The target is the ribonuclease P protein component from Thermodesulfobacteriota.

Target sequence: MGFKLPKTALLRNPAQYSVVYRQGKRLRGAHFSLIYIDNDYGFNRLGISVHGVKKAVLRNRMKRIIREFFRLHRDFLPPGKDIVFAVRKECALKNPHEISVAVANAVHNSLPNKNGRRR

Starting nanobody, numbered sequentially along the chain: QVKLEESGGGSVQTGGSLRLTCAASGRTSGTNLVGWFRQAPGKEREFVSGIILVNGRTGYADSVKGRFTISRDNAKNTVDLQMNSLKPEDTAIYYCAAAKGLYITDRESYYNYWGQGTQVTVSS

Computed backbone of the complex, before any changes:
């Protein structure tokens, strides 16, 4: 079920991550922080940084789970944002549904958007 | 596609209660936000309440806080709006709407799926 993420939906190089980290707004969750900034593309782009996990197979598994979440939930924030999941080493979430719950818990009622009024 | 059907509308006297139900069918995966909007005669449609299905987080318009309660039953694919202490100003067509975001918003353009609406009439 679902469709593949195009490469254009992913942040790929360190400079793209650095801009988000330096200028982004932060939503702190129990398992990860979401850091995001507006972009010029009109669609959301995903970056993933897994902290403190030495084994590549474990880091890659977490990245796959989060990419699958994003494939299913491209619009989980308002469109047009570059979004980094800064994943803590203690994160043991196992599937996209658990990611969606953790994201929903981290998101606040007054989300910024470029057309937005606060609600 | 997601199909939404509202039920529970009707007529009540001021101070009464009604419970609206939004039943979702079809391909509901990935739809995380359900909202209620209403449109009174001669007015623009306005946000009433919303709920995030994966964690139960809710939001309310100021005009209904304390009187209306939104709730979900994920097993039945339903969202209810319990409306207490109804006033004539609550008279409107009530619409269920759904969206894929994991955030509550009052912006109609962010909702992708809409029901046909159910009439609520509150008399003095």
């Amino acid at each position: 079920m679902g469709f593949k993420l195009p490469k254009t939906a992913l942040l790929r190089n360190p400079a793209q991550y650095s801009v988000v980290y330096r200028q982004g707004k932060r939503l702190r969750g129990a398992h990860f922080s979401l850091i995001y900034i507006d972009n010029d593309y009109g669609f959301n782009r995903l970056g993933i940084s897994v902290h403190g996990v030495k084994k590549a197979v474990l880091r890659n598994r977490m990245k796959r789970i989060i990419r699958e979440f994003f494939r299913l939930h491209r619009d989980f924030l308002p469109p047009g944002k570059d979004i980094v999941f800064a994943v803590r080493k203690e994160c043991a979430l196992k599937n996209p549904h658990e990611i969606s719950v953790a994201v929903a818990n981290a998101v606040h009622n007054s989300l910024p958007n470029k057309n937005g009024r606060r609600r | 596609q997601v199909k939404l059907e509202e039920s529970g509308g009707g007529s009540v006297q001021t101070g009464g209660s009604l419970r609206l139900t939004c039943a979702a069918s079809g391909r509901t995966s990935g739809t995380n936000l359900v909202g209620w909007f209403r449109q009174a005669p001669g007015k623009e449609r306005e946000f009433v309440s919303g709920i995030i299905l994966v964690n139960g987080r809710t939001g309310y318009a100021d005009s209904v806080k304390g009187r209306f309660t939104i709730s979900r039953d994920n097993a039945k694919n339903t969202v209810d709006l319990q409306m207490n202490s109804l006033k004539p100003e609550d008279t409107a067509i009530y619409y269920c709407a759904a969206a894929k975001g994991l955030y509550i918003t009052d912006r109609e353009s962010y909702y992708n799926y809409w029901g046909q609406g159910t009439q609520v009439t509150v008399s003095s």

Every structure and binding effect described here is predicted by computer, not measured in a laboratory.

## Round 1

We begin with I52H/N55I/Y103L. In the binder's CDR2, Ile52 grazes target Ala104, while Asn55 hydrogen-bonds to that residue's backbone and to target Asn105. In CDR3, Tyr103 rests against the target's Phe76, Leu77 and Pro78.

The variant's predicted binding falls far below the starting design's, and no reliable pose emerges. Losing the hydrogen bonds, the aromatic ring or both could be responsible.

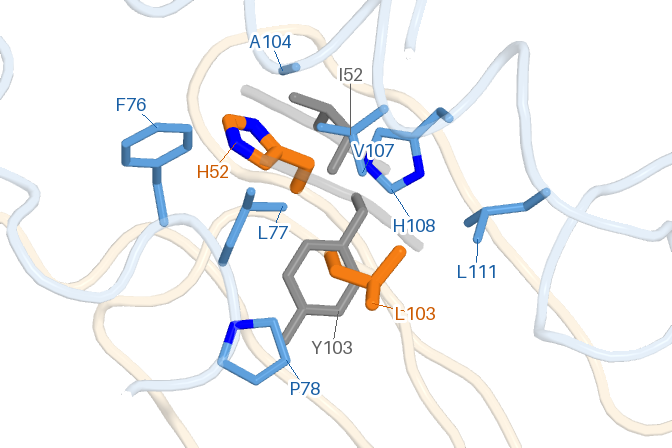
Y103L and I52H near target Phe76, Leu77, Pro78 and Ala104, with old side chains gray, new ones orange and target residues blue. Here and below, any dashes link polar atoms that lie close in one sampled model; some don't hold up in repeat predictions, and the text doesn't count them.

## Round 2

Next, Y103V alone changes the tyrosine lying on the target's Phe76–Pro78 loop. What follows for predicted binding is severe impairment, with no dependable placement. Valine is hydrophobic but short, and probably cannot cover the surface that the ring does.

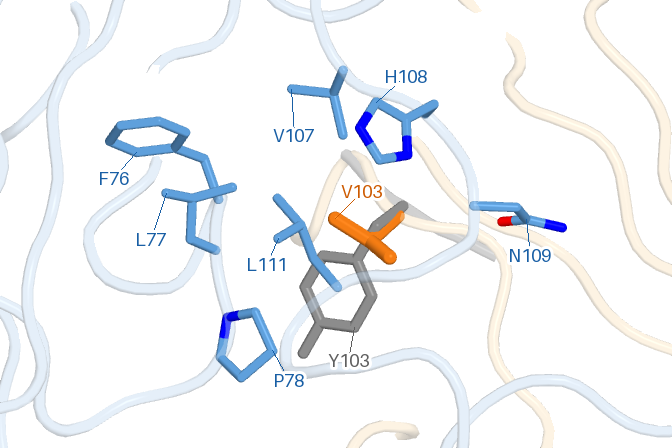
Y103V beside target Phe76, Leu77, Pro78 and Val107.

## Round 3

S29A alters a CDR1 serine with no lasting target contact. Carrying it, the binder is predicted to bind much like the starting design, which we keep. Alanine makes no stable contact either, so the hydroxyl seems dispensable.

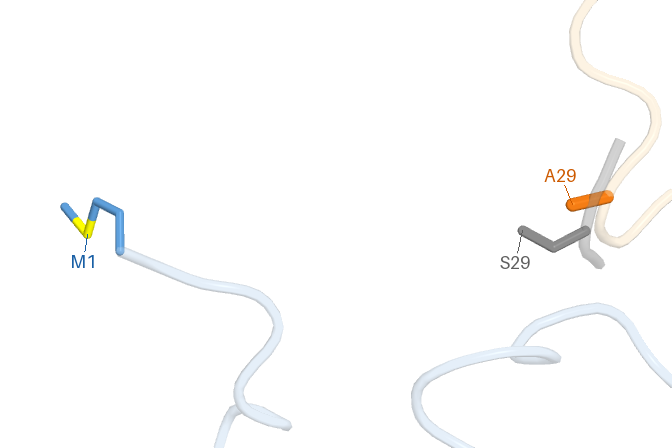
S29A with target Met1.

## Round 4

Now consider I52D/V54L/Y110H. Binder Val54 sits against target Val101, while Ile52 and Tyr110 brush target Ala104 and Pro78, respectively.

These substitutions sharply compromise predicted affinity, leaving the pose uncertain. A charge beside a nonpolar helix surface may be costly, but we cannot separate that from the other changes.

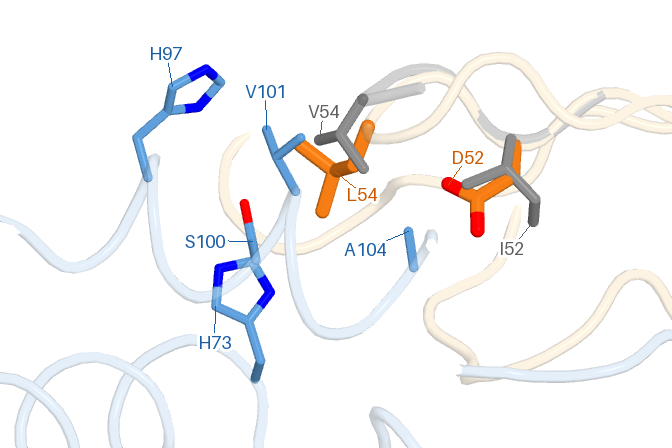
V54L and I52D, overlaid on the earlier pose, near target Val101 and Ala104.

## Round 5

D106I replaces a CDR3 aspartate that forms a salt bridge with target Arg119. On its own, it appears to disfavor binding in the prediction. The pose shifts, and isoleucine settles against target Gly116 and Arg117. That packing probably cannot repay the lost charge pairing with the arginine-rich tail.

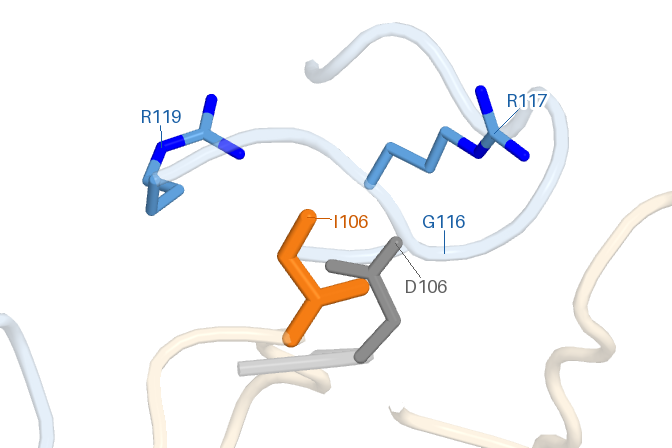
D106I beside target Gly116, Arg117 and Arg119.

## Round 6

In N32K/I52L/G101N, the binder's Asn32 starts out hydrogen-bonded to target His73. Ile52 skims target Ala104, and Gly101 skims target Asp75 and Phe76.

The variant's modelled binding greatly underperforms the best design so far, and its position is unresolved. Lysine may be too long to preserve the His73 bond, though any of these substitutions could contribute.

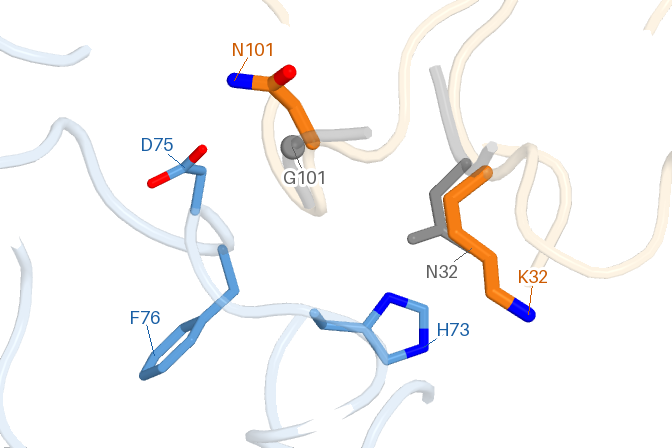
N32K and G101N near target His73, Asp75 and Phe76.

## Round 7

Here we have G30S/T58S/Y103V. Binder Gly30 lightly touches target Leu72 and His73, Thr58 has no regular partner, and Tyr103 covers the target's Phe76–Pro78 loop.

The predicted result is a large impairment, without a credible pose. Y103V did this alone, so it is probably explanation enough.

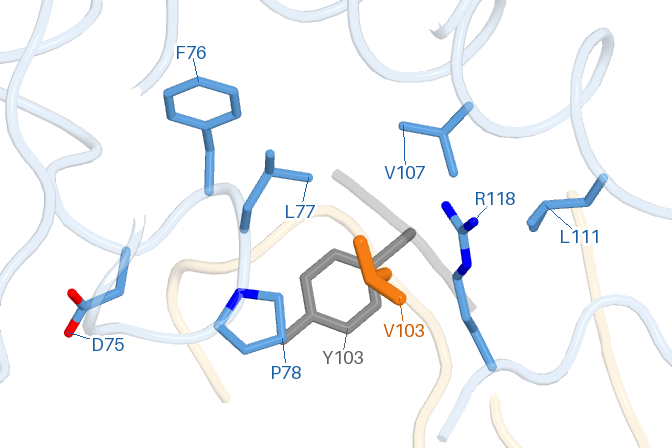
Y103V near target Phe76, Leu77 and Pro78.

## Round 8

N55D/K100R/D106N changes polar residues. Binder Asn55 hydrogen-bonds to target Ala104 and Asn105, Lys100 grazes target Asp75, and Asp106 pairs with target Arg119.

With these changes, the binder is expected to bind far worse and has no settled pose. Aspartate at 55 cannot donate a side-chain hydrogen bond, and asparagine at 106 cannot form a salt bridge. Either might matter.

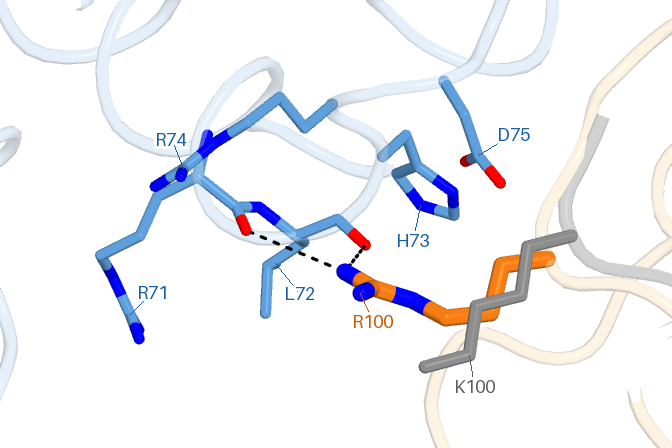
K100R near target His73, Arg74 and Asp75.

## Round 9

Next comes I52F/Y103K/R107M. Binder Ile52 just reaches target Ala104, Tyr103 lies on the target's Phe76–Pro78 loop, and Arg107 has no consistent contact.

The combination severely reduces predicted affinity, and no trustworthy complex forms. Putting a charged lysine on that nonpolar patch is a plausible cause, though it is not tested alone.

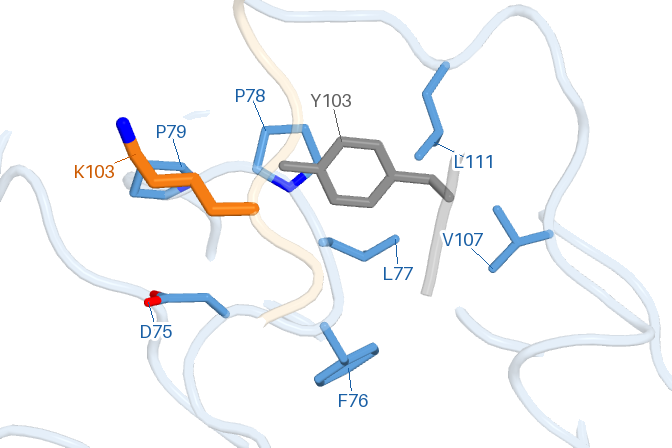
Y103K, overlaid on the earlier pose, beside target Phe76, Leu77 and Pro78.

## Round 10

S29T/T58D/R107K changes a residue in each CDR, none with a lasting target contact. Taken together, the substitutions appear to favor predicted binding, and this becomes the best design so far.

Binder Thr29 now brushes target Leu72, while Asp58 and Lys107 have no stable partners. Less positive charge might suit this basic target, but the contacts do not really explain the gain.

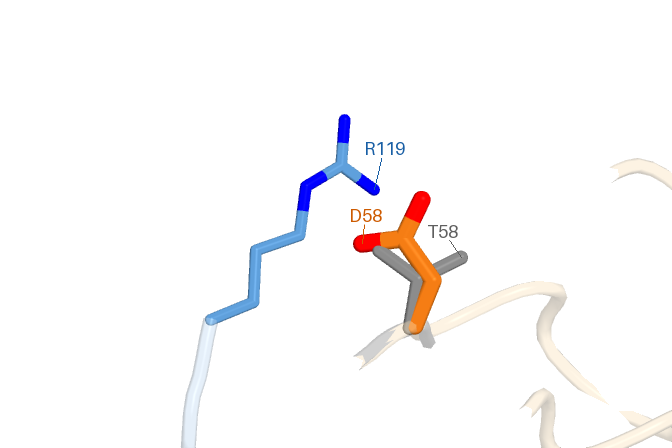
T58D near target Arg119, with the old binder overlaid on the new pose.

## Round 11

On that background we try V54I/L102N/Y103F. Binder Val54 meets target Val101, and Tyr103 meets the Phe76–Pro78 loop. Leu102 nestles among target Phe69, Phe76, Ser100 and Val103, with a backbone hydrogen bond to Phe76.

The variant's computed binding trails the best design so far by a wide margin, with no convincing pose. My main suspect is the polar asparagine in a largely hydrophobic pocket, although it is not isolated.

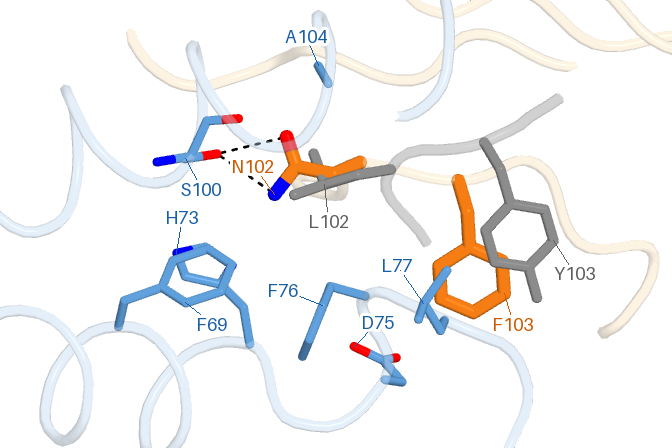
L102N and Y103F near target Phe69, Phe76, Leu77 and Ser100.

## Round 12

Now take G30S/D58T/Y103L. Binder Gly30 skims target Leu72 and His73, Asp58 has no steady partner, and Tyr103 lies against the target's Phe76–Pro78 loop.

A large impairment is predicted, and the placement is unreliable. Every variant without a ring at binder position 103 has fared this way, suggesting that leucine is a poor substitute.

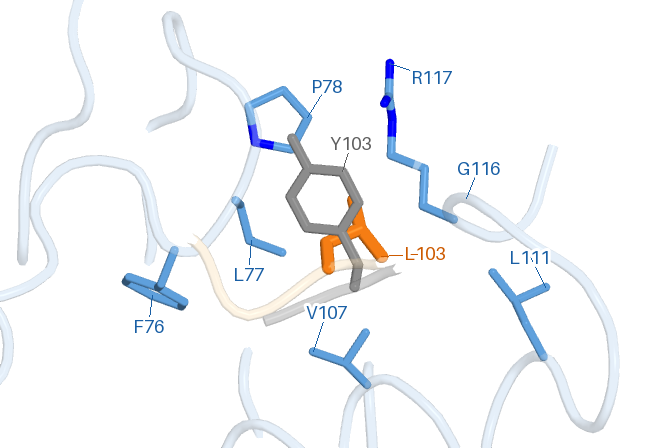
Y103L beside target Phe76, Leu77 and Pro78.

## Round 13

For G30P/R57M/D106F, binder Gly30 grazes target Leu72 and His73, and Arg57 grazes target Asn105, His108 and Asn109. Asp106 has no persistent contact in the current design.

So altered, the binder is predicted to bind far worse, with no clear pose. Proline may distort CDR1, or the lost negative charge may matter. These faint contacts cannot tell us.

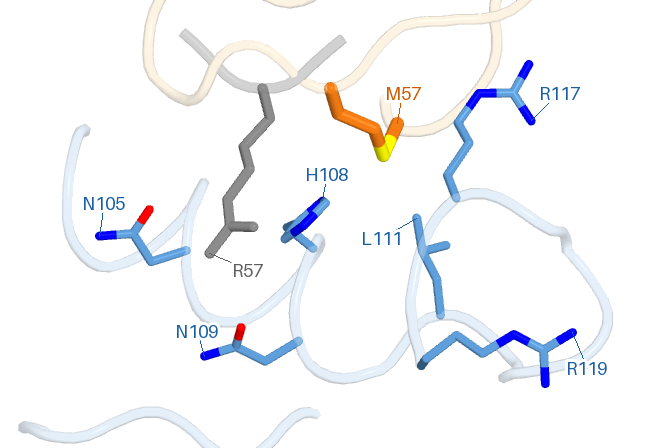
R57M near target Asn105, His108 and Asn109.

## Round 14

I104V trims a methyl group from a CDR3 residue with no stable target contact. The substitution compromises predicted affinity. Valine finds no partner either, so the contacts leave this loss unexplained.

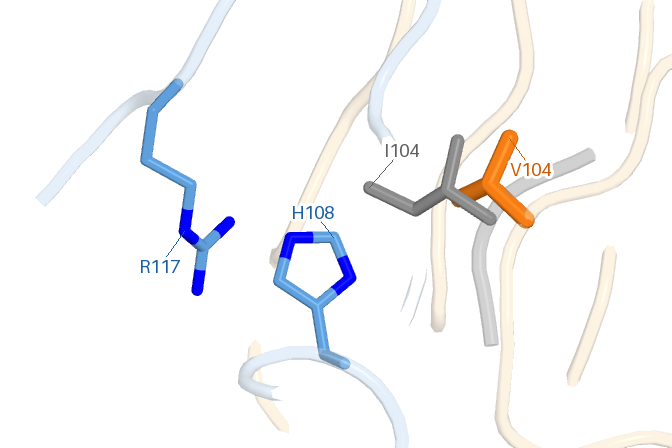
I104V with target His108 and Arg117.

## Round 15

We turn to R57H/D58T/G101V. Binder Arg57 brushes target Asn105, His108 and Asn109, Asp58 lacks a regular partner, and Gly101 brushes target Asp75 and Phe76. As a set, these appear to favor binding in the prediction, and we carry them forward.

The pose shifts. His57 lies against target Asn105 and His108, Thr58 has no steady contact, and Val101 covers target Phe76, Leu77 and Pro78. Binder Tyr103 leaves Phe76 and gains target Val107, while Lys100 now packs against target Asp75. Fuller coverage of the nonpolar loop probably helps, but no single substitution can take the credit.

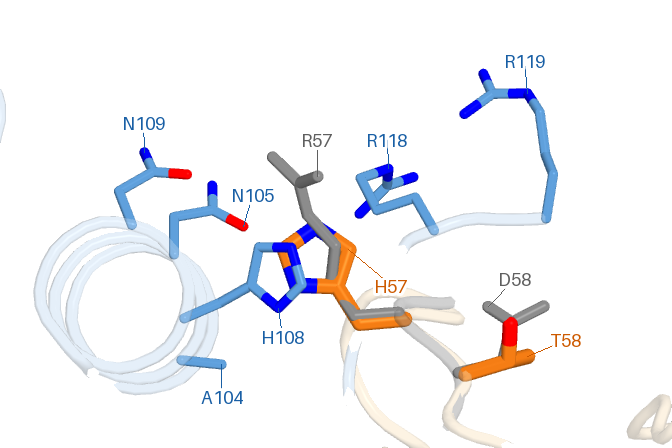
R57H and D58T near target Asn105, His108 and Arg119.

## Round 16

I104V returns on this new background, where binder Ile104 still has no lasting contact. The variant's predicted binding outperforms the best design so far, and we keep it.

Val104 now rests against target Arg117 and makes a backbone hydrogen bond with target Arg118. Binder Val54 also gains target His97. In the shifted pose, the smaller side chain may let the tail approach, an opportunity apparently absent in round 14.

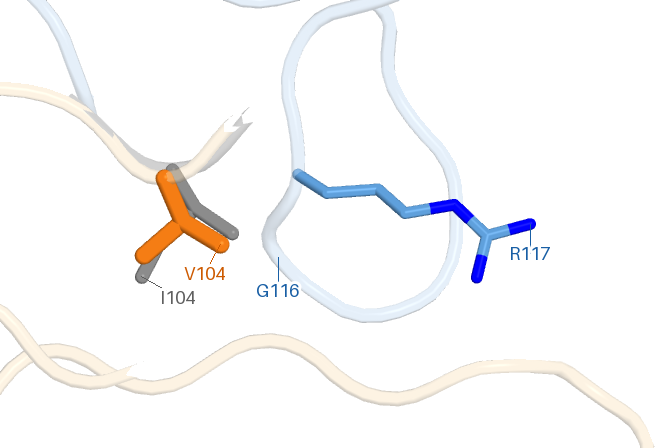
I104V beside target Gly116 and Arg117.

## Round 17

Consider H57F/T58L/Y103F. Binder His57 hydrogen-bonds to target His108, and Thr58 grazes target Asn115 and Gly116. Tyr103 touches target Leu77, Pro78, Val107 and Arg118. What follows for predicted binding is impairment.

The pose moves, and Leu58 engages target Arg117 and Arg119. Phe57 packs against target Asn105 and His108 without the hydrogen bond, while Phe103 keeps its nonpolar partners but loses Arg118. Elsewhere, binder Val101 loses target Leu77, Lys107 loses target Arg119, and Asp106 loses its salt bridge to target Arg117. These losses probably outweigh the new packing.

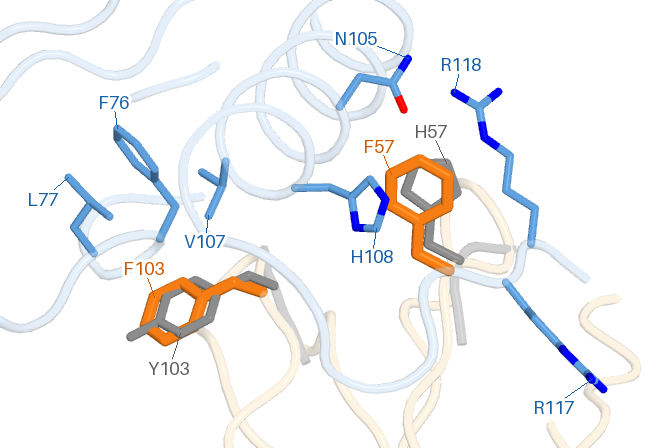
Y103F and H57F near target Leu77, Val107, Asn105 and His108.

## What this target wants

The best design overall comes from round 16 and carries S29T/R57H/G101V/I104V/R107K. It is predicted to bind far better than the start, with a confidently modelled interface.

Final sequence: QVKLEESGGGSVQTGGSLRLTCAASGRTTGTNLVGWFRQAPGKEREFVSGIILVNGHTGYADSVKGRFTISRDNAKNTVDLQMNSLKPEDTAIYYCAAAKVLYVTDKESYYNYWGQGTQVTVSS

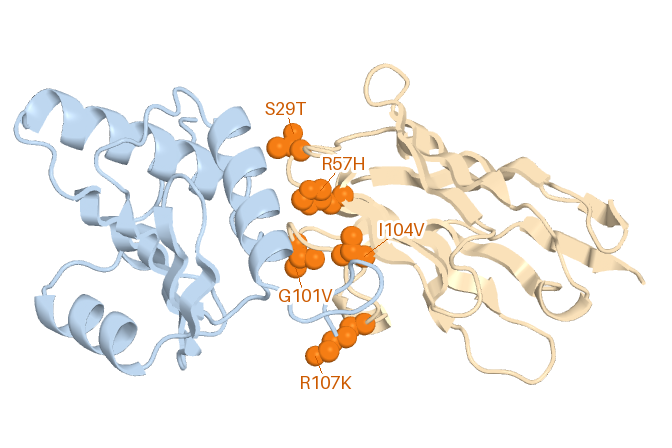
The final complex, with the target pale blue, the binder pale orange and side chains that differ from the start as orange spheres.

The predictions favor a hydrophobic center in CDR3. Binder Leu102 fills the pocket by target Phe69 and Phe76, Val101 covers the Phe76–Pro78 loop, and Tyr103 lays a ring against target Leu77, Pro78 and Val107. In CDR2, Val54 adds a compact nonpolar contact with the target's helix.

Around that center, they favor matched polar partners: binder Asn32 with target His73, Asn55 with target Asn105, His57 with target His108, and Lys100 with target Asp75. The target's basic tail suits an acid at binder position 106 and, in the final pose, valine at 104. Framework residues Phe47, Tyr60, Asp62 and Lys65 also hold that tail.

The predictions argue most directly against removing the ring at 103 or trading the charge at 106 for a hydrophobic side chain. Changing Ile52 or making position 102 polar also looks risky, though those substitutions only came in combinations. And as I104V shows, a substitution's predicted value can reverse when the pose changes.